A tryptophan sits in a helix of the Myb-like domain-containing protein of Asparagus officinalis, between an isoleucine and a glutamate. This helix and another near the C-terminus form most of the site addressed by an antibody Fv. Neither the structures nor the binding effects described here are measured; both come from predictions of the complex.

Target: MVGSENRKRSSNQCKKRWESLLSDYKKITIWEASNSASAYGPYSSLKPGRRRKLHLPYSFDQQVFCSLDVVIKAQEARIASSATDID

Starting Fv: VH: QVQLVQSGAEVRKPGASVKVSCKASGDPFIYSIFSWVRQAPGQGLEWMGGIITIFDMTNYAQAFQGRVTITANESTSTAYMELSSLRSEDTAIYYCARISVAVGSFAYWGAGTLVTVSS VL: DIQMTQSPSTLSASIGDRVTITCRASEGISNNLAWYQQKPGKAPKLLIYKASNLLSGAPSRFSGSGSGTDFTLTISSLQPDDFATYYCQQRYSSPWTFGGGTKLEIK

In silico complex, binder last:
């Protein structure tokens, strides 16, 4: 069995899936932060057909979203504070 | 670390157009909500419009509808604002600004671009 | 469009004073309000987000309050560095309008 090659291919597939998850997360957070959500409604209220037309992810697990959101927004808040402190 | 670097000062005659650039670095450009905000001498801040880069979606304040065009170029990480049919009242500093999604407000600002409209 | 009315337009106060600046929205915006400080020749600087959250690194003498239509920015003890113009901005509905500004002059 070629376990190291399978682990490398599986590791690359996991990395690509992770990057796709983060991309989808960011699309949803940008949608929610934009004036488009106020006009069309939040992501959760959009039907899959409308999500597709708007180039939004078809679906996103809510628990995964909340877990990512806590971590990513905490880091972004520290970065935003550092940018204003530079002046 | 997000930085916004704007193009240099511009002088134009009435009736001309001007295009101001805002080059972003730091976080991926595609996940940006940019706005253009102007400030005439001695006056307040005026939101002109913005762009959501991933969706290529723009929105403009009514006062600028028909005269302003906001675009973005992913490959150069640069947002643009073009204002046409310039009048002396358009003399102002033009800022680009980017939202921090975590705080939900414009945490990142360019230094501004002075546009002077004079005969 | 949501109009943002700031008052006063100019405020003169002494060092050590408690200063309050108000911002009123023409319709409910929940907590979707930010406060910016701008010093002459500089870009605006974010100070308060979501009505009441002080940006980390901003002086603790600054605070924000309010929800719905009526919002305040308070400086508990005015310092010389607080000479600036202050703007509110709503981000509830596009266009994301600013208030007219409050110029804070220190006596």
């Amino acid at each position: 069995m070629v376990g190291s090659e399978n682990r490398k291919r599986s590791s690359n597939q996991c990395k690509k899936r992770w990057e796709s998850l983060l991309s989808d997360y960011k699309k949803i957070t940008i949608w929610e932060a934009s004036n488009s959500a106020s006009a069309y409604g939040p992501y959760s209220s959009l039907k899959p057909g409308r999500r597709r037309k708007l180039h939004l992810p078809y679906s996103f697990d809510q628990q995964v979203f909340c877990s990512l959101d806590v971590v990513i927004k905490a880091q972004e808040a520290r970065i935003a504070s550092s940018a204003t402190d530079i002046d | 670390q997000v930085q916004l670097v704007q193009s240099g000062a511009e002088v134009r005659k009435p009736g001309a157009s001007v295009k101001v650039s805002c080059k972003a670095s730091g976080d991926p450009f595609i996940y940006s909500i940019f706005s253009w905000v102007r400030q005439a001498p001695g006056q307040g801040l005026e939101w002109m419009g913005g762009i959501i880069t991933i969706f290529d979606m723009t929105n403009y304040a009514q006062a600028f509808q028909g005269r302003v065009t906001i675009t973005a170029n992913e490959s150069t990480s640069t947002a643009y604002m073009e204002l046409s049919s310039l009048r002396s009242e358009d003399t102002a500093i033009y800022y680009c600004a980017r939202i921090s999604v975590a705080v939900g407000s414009f945490a990142y600002w360019g230094a501004g671009t002075l546009v002077t409209v004079s005969s | 469009d949501i109009q943002m009315t700031q008052s006063p337009s100019t405020l003169s106060a002494s060092i050590g004073d408690r200063v309050t600046i108000t911002c009123r929205a023409s319709e409910g915006i929940s907590n979707n309000l930010a406060w910016y400080q701008q010093k002459p020749g500089k870009a605006p600087k974010l100070l308060i987000y979501k009505a009441s959250n002080l940006l980390s690194g901003a002086p603790s003498r600054f605070s924000g309050s309010g929800s719905g239509t009526d919002f305040t920015l308070t400086i508990s003890s005015l310092q010389p560095d607080d000479f600036a113009t202050y703007y509110c901005q709503q981000r509830y509905s596009s266009p994301w309008t600013f208030g007219g500004g409050t110029k804070l002059e220190i006596k």

Residues are numbered sequentially along each chain, without an antibody numbering scheme. Fv residues are marked heavy-chain or light-chain, and unmarked residues belong to the target. Each step modifies the reference, the best design so far, and is compared with it.

The first step is heavy-chain V101N, in CDR-H3, where valine rests against T29 and A33. The variant is predicted to bind worse and is set aside. The model cannot place it reliably, so its contacts offer no explanation, though an amide is plausibly a poor match for the methyl groups that valine meets.

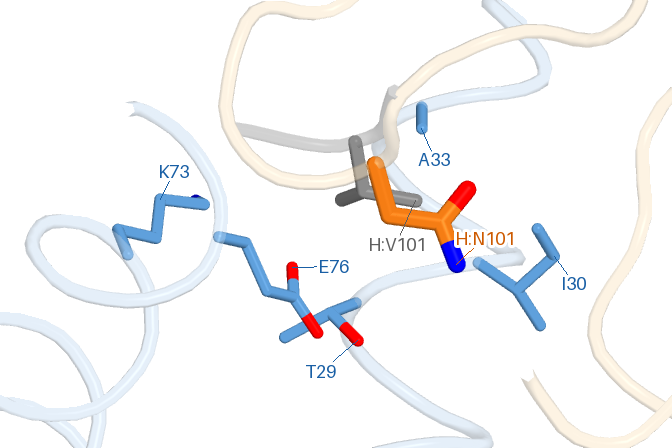
Heavy-chain V101N near T29, I30, A33, K73 and E76, with the old side chain in gray, the new one in orange and target residues in blue. Throughout, dashed lines are the polar contacts of just the one model drawn; the text counts only contacts that most of the models share.

Light-chain W96D replaces a CDR-L3 tryptophan that lies against N35. The modelled interface improves, and this design becomes the reference. Aspartate forms a hydrogen bond with N35, while heavy-chain F55 gains contact with L54. A carboxylate can accept a bond from the asparagine amide, which probably suits this polar spot better than a large ring does.

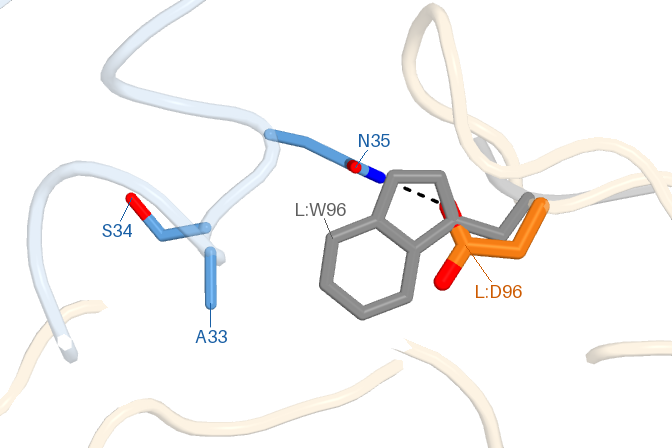
Light-chain W96D beside A33, S34 and N35.

Heavy-chain G104K adds a long side chain to a CDR-H3 position with no consistent target contact. Predicted binding is about the same, so glycine stays. Lysine reaches A33, but heavy-chain F55 loses L54. Alanine offers no partner for a charge, so the new contact may be worth little.

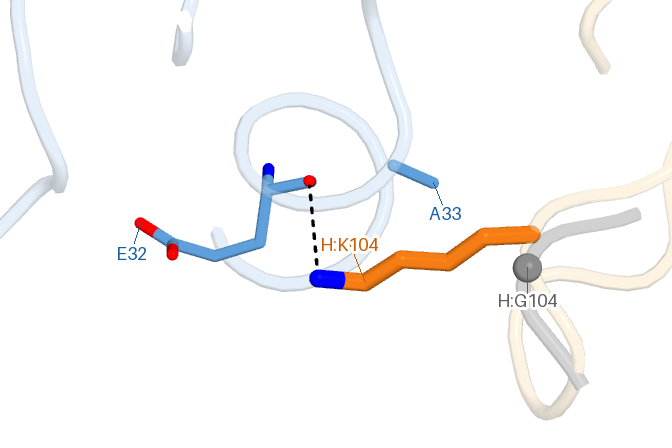
Heavy-chain G104K with E32 and A33.

Heavy-chain V101N is now tried with light-chain D96 in place, on a reference whose valine touches T29. It is expected to be a weaker binder and is dropped. Asparagine only grazes I30, A33, K73 and E76; heavy-chain A102 loses A77, and light-chain framework residue K45 shifts from T84 to D85. The amide seems to give up valine's nonpolar fit without finding a hydrogen bond in return.

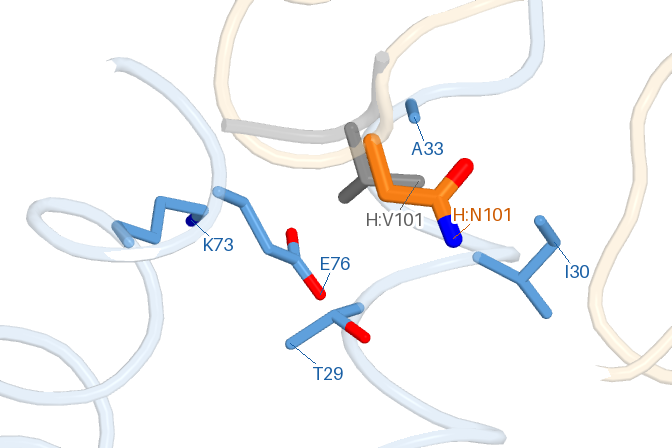
Heavy-chain V101N among T29, I30, A33, K73 and E76.

Heavy-chain S100A removes the hydroxyl from a CDR-H3 serine that brushes E76 and A80. The modelled interface is essentially unchanged, and serine is retained. Alanine keeps only a faint contact with A80, suggesting that the hydroxyl contributes little in this reference.

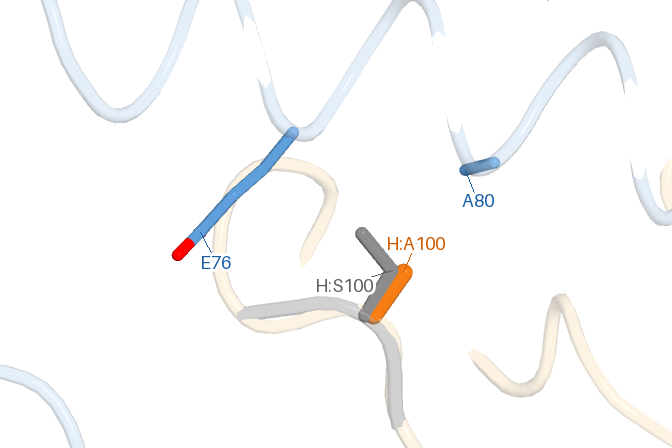
Heavy-chain S100A near E76 and A80.

In CDR-H1, heavy-chain I33V shortens a side chain that nestles against I30, A33 and S34. The substitution is predicted to weaken binding and is not kept. Valine just skims I30 and S34, and heavy-chain I54, F55 and V101 lose K27, L54 and T29, respectively. Removing a single methyl group appears to loosen the surrounding loops' fit as well.

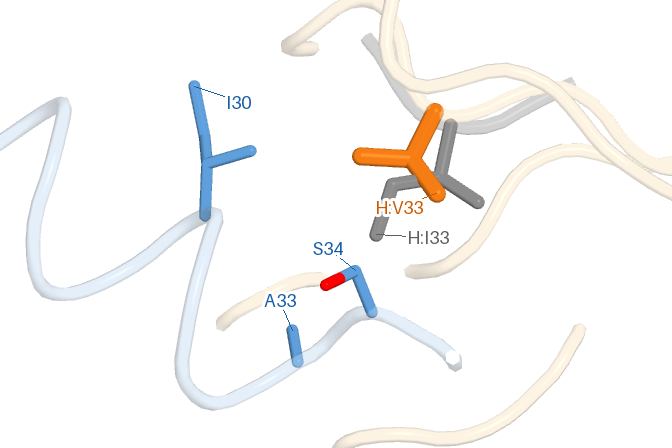
Heavy-chain I33V facing I30, A33 and S34.

Light-chain S56T alters a CDR-L2 serine whose backbone hydrogen-bonds to S81. The variant is predicted to bind about as well, and the reference stands. Threonine preserves that bond and adds side-chain hydrogen bonding and packing with S81. These extra contacts bring no evident benefit, perhaps because they compete with water at the edge of the site.

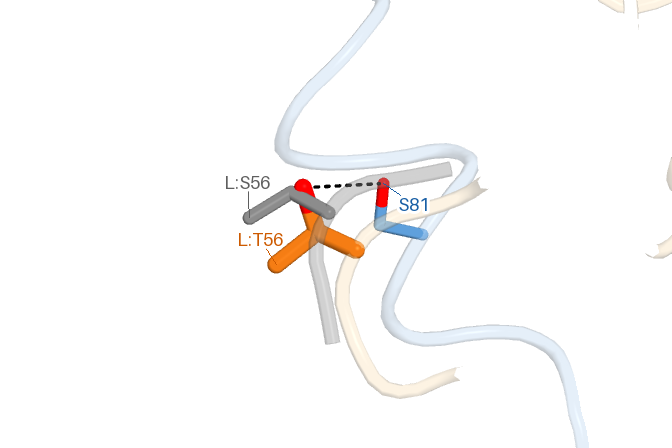
Light-chain S56T next to S81.

The next step combines heavy-chain I33L with light-chain Y92P. The isoleucine touches I30, A33 and S34, and the backbone of the CDR-L3 tyrosine bonds to S38. The pair is predicted to strengthen binding, and both substitutions enter the reference. Leucine keeps isoleucine's partners, while proline leans on S38 and makes a backbone hydrogen bond to N35. Heavy-chain M57 also gains L54, and heavy-chain V101 gains I30. Leucine preserves the bulk that valine lacks and proline may steady its loop, but their contributions cannot be separated.

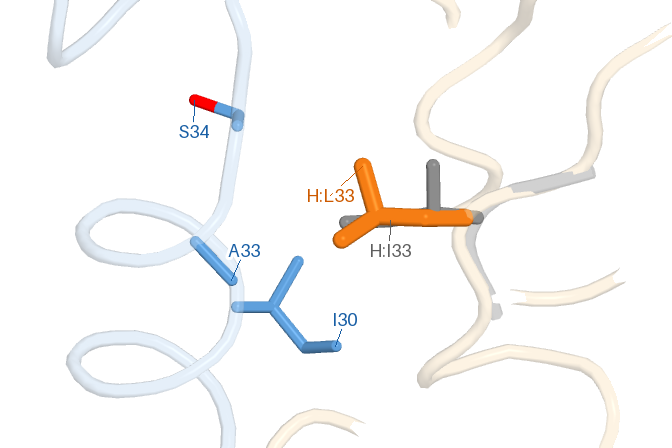
Heavy-chain I33L against I30, A33 and S34.

Light-chain L55D/S93I changes a CDR-L2 leucine lying against S81 and T84 and a CDR-L3 serine in glancing contact with N35 and S38. Predicted binding hardly moves, and neither is adopted. Aspartate has no lasting target contact, and isoleucine remains as marginal as serine. Heavy-chain A102 loses its hold on E76, and heavy-chain V103 loses A77. The contacts do not explain why these losses cost so little.

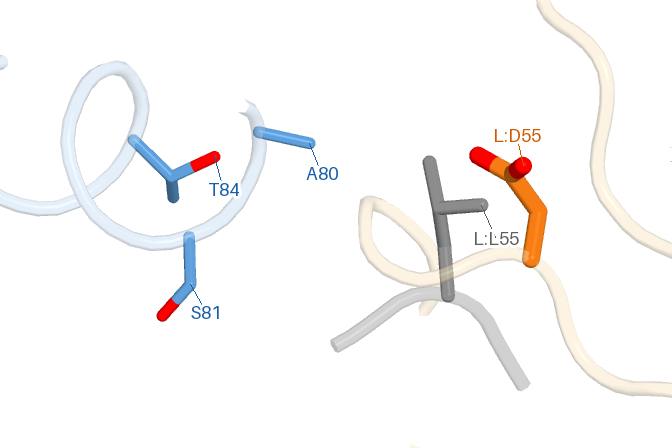
Light-chain L55D with A80, S81 and T84.

Heavy-chain M57I is paired with light-chain D96S. The CDR-H2 methionine covers W31 and L54, and the aspartate bonds to N35. The modelled interface deteriorates sharply, so both are discarded. Isoleucine touches S36 instead, and serine finds no stable partner. Heavy-chain L33 loses I30 and A33, and light-chain P92 loses its bond to N35. Disturbing a hydrophobic patch and a polar anchor together probably accounts for the size of the drop, though either substitution could dominate.

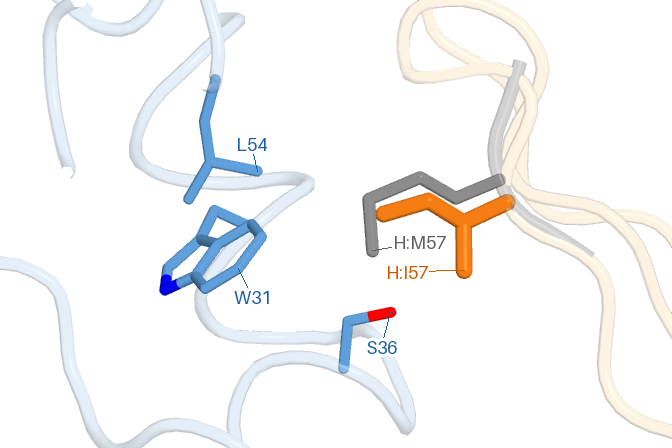
Heavy-chain M57I with W31, S36 and L54.

Heavy-chain V103F enlarges a CDR-H3 residue that touches A77. This design is predicted to bind better and takes over as the reference. The ring spans A77 and A80, whose small side chains leave room for a broad nonpolar group. E76 gains hydrogen bonds from heavy-chain S100 and the backbone of heavy-chain V101, which now lies against it. Some packing is lost: heavy-chain V101 with I30, heavy-chain A102 with E76, and light-chain L55 with S81. The ring likely helps both by covering the helix and by reseating its loop.

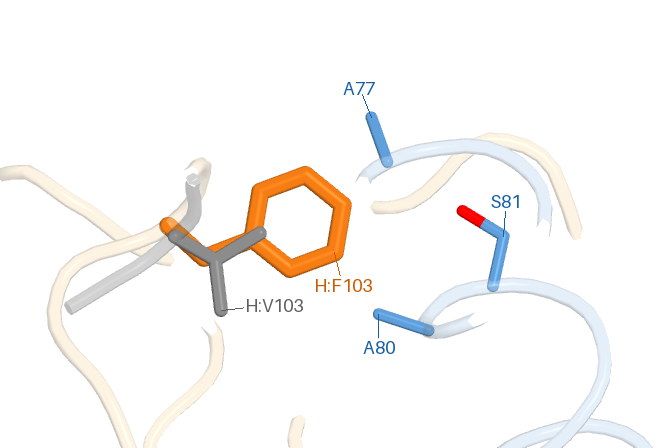
Heavy-chain V103F beside A77, A80 and S81.

Heavy-chain I30N, at a CDR-H1 position without a regular target partner, comes with light-chain S94A, at a CDR-L3 serine touching N35. The result is expected to be neither a stronger nor a weaker binder, and the reference is kept. Asparagine makes a backbone hydrogen bond with K26, alanine still meets N35, and heavy-chain F29 reaches I72. The serine hydroxyl seems dispensable, unless the two substitutions offset each other.

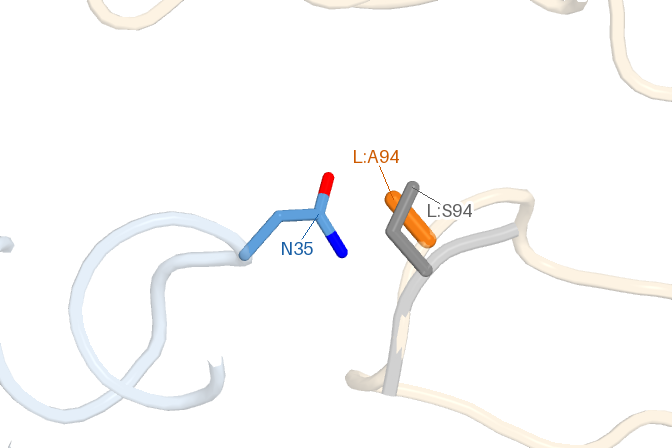
Light-chain S94A beside N35.

Heavy-chain Y31L/Y108E replaces two tyrosines. Heavy-chain Y31, in CDR-H1, bonds to S23 and rests on K26. Heavy-chain Y108, in CDR-H3, lies along I79, A80 and A83 and bonds to E76 and the A80 backbone. The pair is predicted to weaken binding and is left behind. Leucine retains K26 but cannot bond to S23, and glutamate makes no persistent contact. Nearby packing also shifts, with heavy-chain V101 trading E76 for I30 and A33. A carboxylate seems ill suited to a nonpolar surface beside acidic E76, but the loss cannot be assigned to it alone.

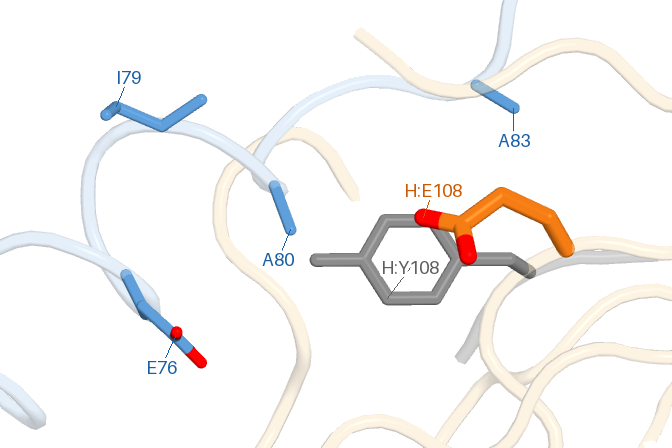
Heavy-chain Y108E with E76, I79, A80 and A83.

Heavy-chain Y31W/I54R changes the tyrosine that meets S23 and K26, along with a CDR-H2 isoleucine resting on K27. The modelled interface deteriorates, and the reference is unchanged. Tryptophan touches K26 and K27 without bonding to S23, while arginine holds no steady contact. Heavy-chain F55 exchanges W31 for H55, heavy-chain V101 loses its bond to E76, and heavy-chain Y108 loses I79. The missing hydroxyl may matter, as may a positive charge placed near two lysines.

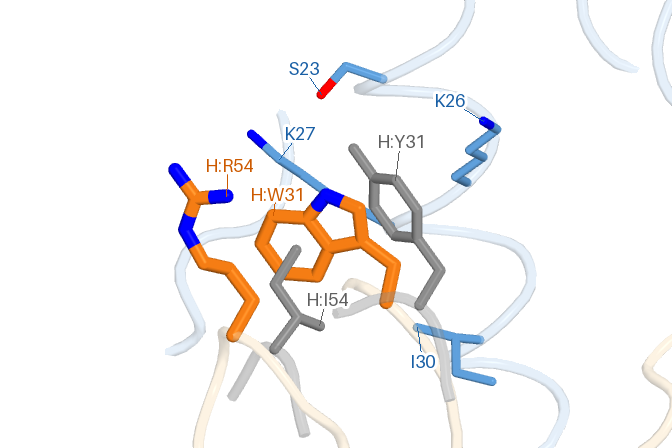
Heavy-chain Y31W/I54R near S23, K26, K27 and I30.

Heavy-chain I54L changes that same isoleucine on K27 by itself. It is predicted to bind much as before and is not carried forward. Leucine maintains the contact, and heavy-chain Y31 picks up I30. Either isomer can apparently cover the hydrocarbon stem of the lysine.

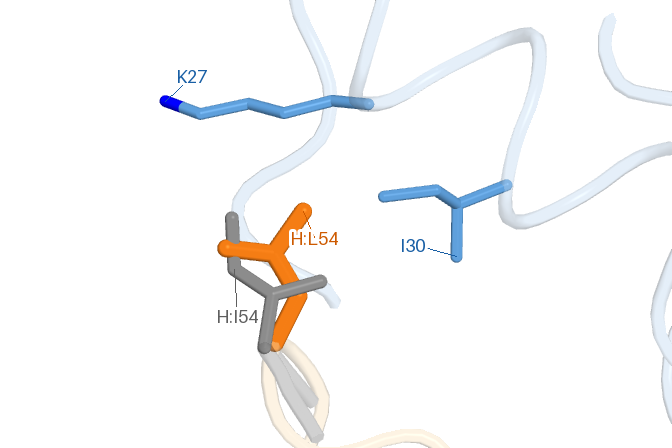
Heavy-chain I54L with K27 and I30.

Heavy-chain F106L alters a CDR-H3 residue that makes no sustained contact with the target. The modelled interface neither improves nor deteriorates, so phenylalanine remains. Leucine also stays clear of the target and presumably fills a similar role within the Fv.

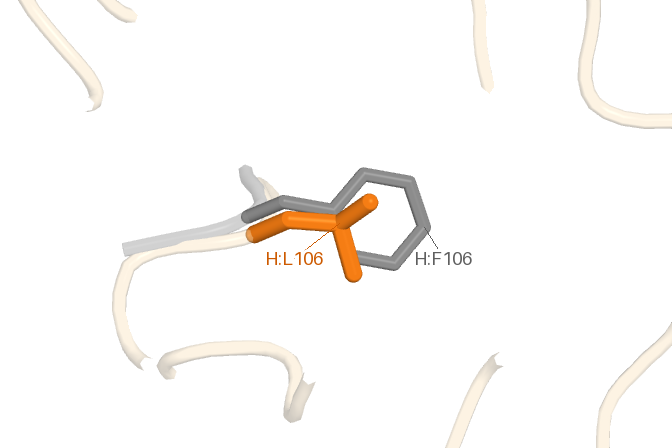
Heavy-chain F106L, with no target residue close enough to be drawn.

Light-chain L55H replaces the leucine that now touches T84. The variant is expected to be a much weaker binder and is rejected. Histidine fails to hold the target, and E76 loses its hydrogen bonds to heavy-chain S100 and V101, along with its packing against the latter. Aspartate at this position also loses contact, yet is tolerated in the earlier pair, so the T84 contact alone is an unlikely explanation. The ring may instead disturb CDR-H3.

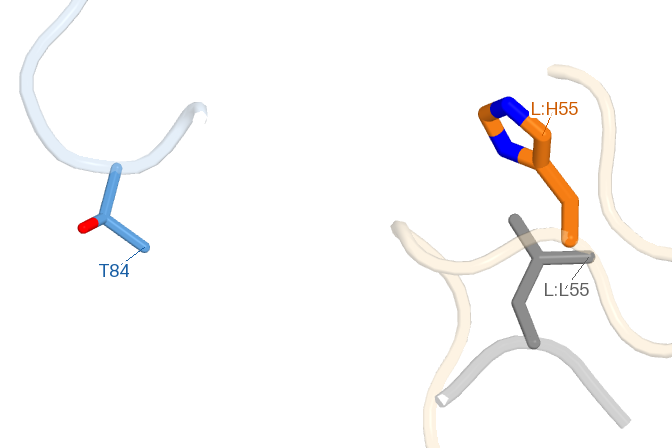
Light-chain L55H near T84.

Heavy-chain G104K is tried on the present reference, where glycine still has no consistent partner. Once more predicted binding stays about level, and glycine is kept. Lysine again meets A33, and heavy-chain Y31 adds packing with S23. The position seems to have room for a long side chain but little use for this one.

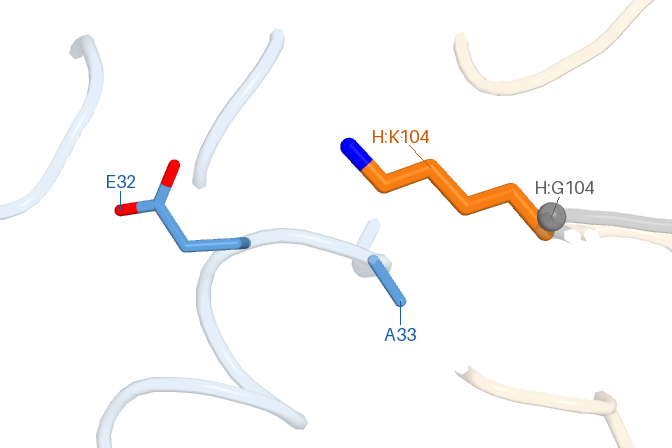
Heavy-chain G104K near E32 and A33.

The best design overall carries heavy-chain I33L/V103F and light-chain Y92P/W96D. It is predicted to bind far better than the starting Fv, and its interface is modelled with confidence.

Final Fv: VH: QVQLVQSGAEVRKPGASVKVSCKASGDPFIYSLFSWVRQAPGQGLEWMGGIITIFDMTNYAQAFQGRVTITANESTSTAYMELSSLRSEDTAIYYCARISVAFGSFAYWGAGTLVTVSS VL: DIQMTQSPSTLSASIGDRVTITCRASEGISNNLAWYQQKPGKAPKLLIYKASNLLSGAPSRFSGSGSGTDFTLTISSLQPDDFATYYCQQRPSSPDTFGGGTKLEIK

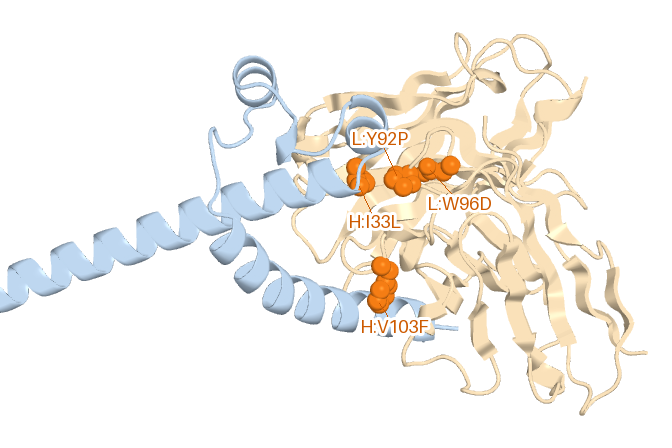
The whole final complex, with the target in pale blue, the Fv in pale orange and side chains that differ from the start as orange spheres.

The predictions favor nonpolar cover for the patch around W31. Heavy-chain F55 and M57 lie over W31 and L54, heavy-chain position 33 needs the bulk of leucine or isoleucine to meet I30 and S34, and either residue serves at heavy-chain position 54 against K27. At the polar margins, the favored arrangement has heavy-chain Y31 bonding to S23, and light-chain D96, the backbone of light-chain P92 and heavy-chain N59 bonding to N35.

On the C-terminal helix, the predictions favor aromatic rings over the alanine-rich face, with heavy-chain F103 on A77 and A80 and heavy-chain Y108 on I79, A80 and A83. E76 takes hydrogen bonds from that tyrosine, heavy-chain S100 and the CDR-H3 backbone, while heavy-chain V101 supplies a nonpolar side chain against T29.

The single substitutions to avoid are asparagine at heavy-chain position 101, valine at heavy-chain position 33 and, especially, histidine at light-chain position 55. Evidence from pairs also argues, less directly, against replacing heavy-chain Y31 or M57, putting charges at heavy-chain positions 54 or 108, or giving up light-chain D96. Extra contacts at the periphery bring little predicted gain; the models favor close nonpolar packing on both helices, with hydrogen bonds to N35 and E76.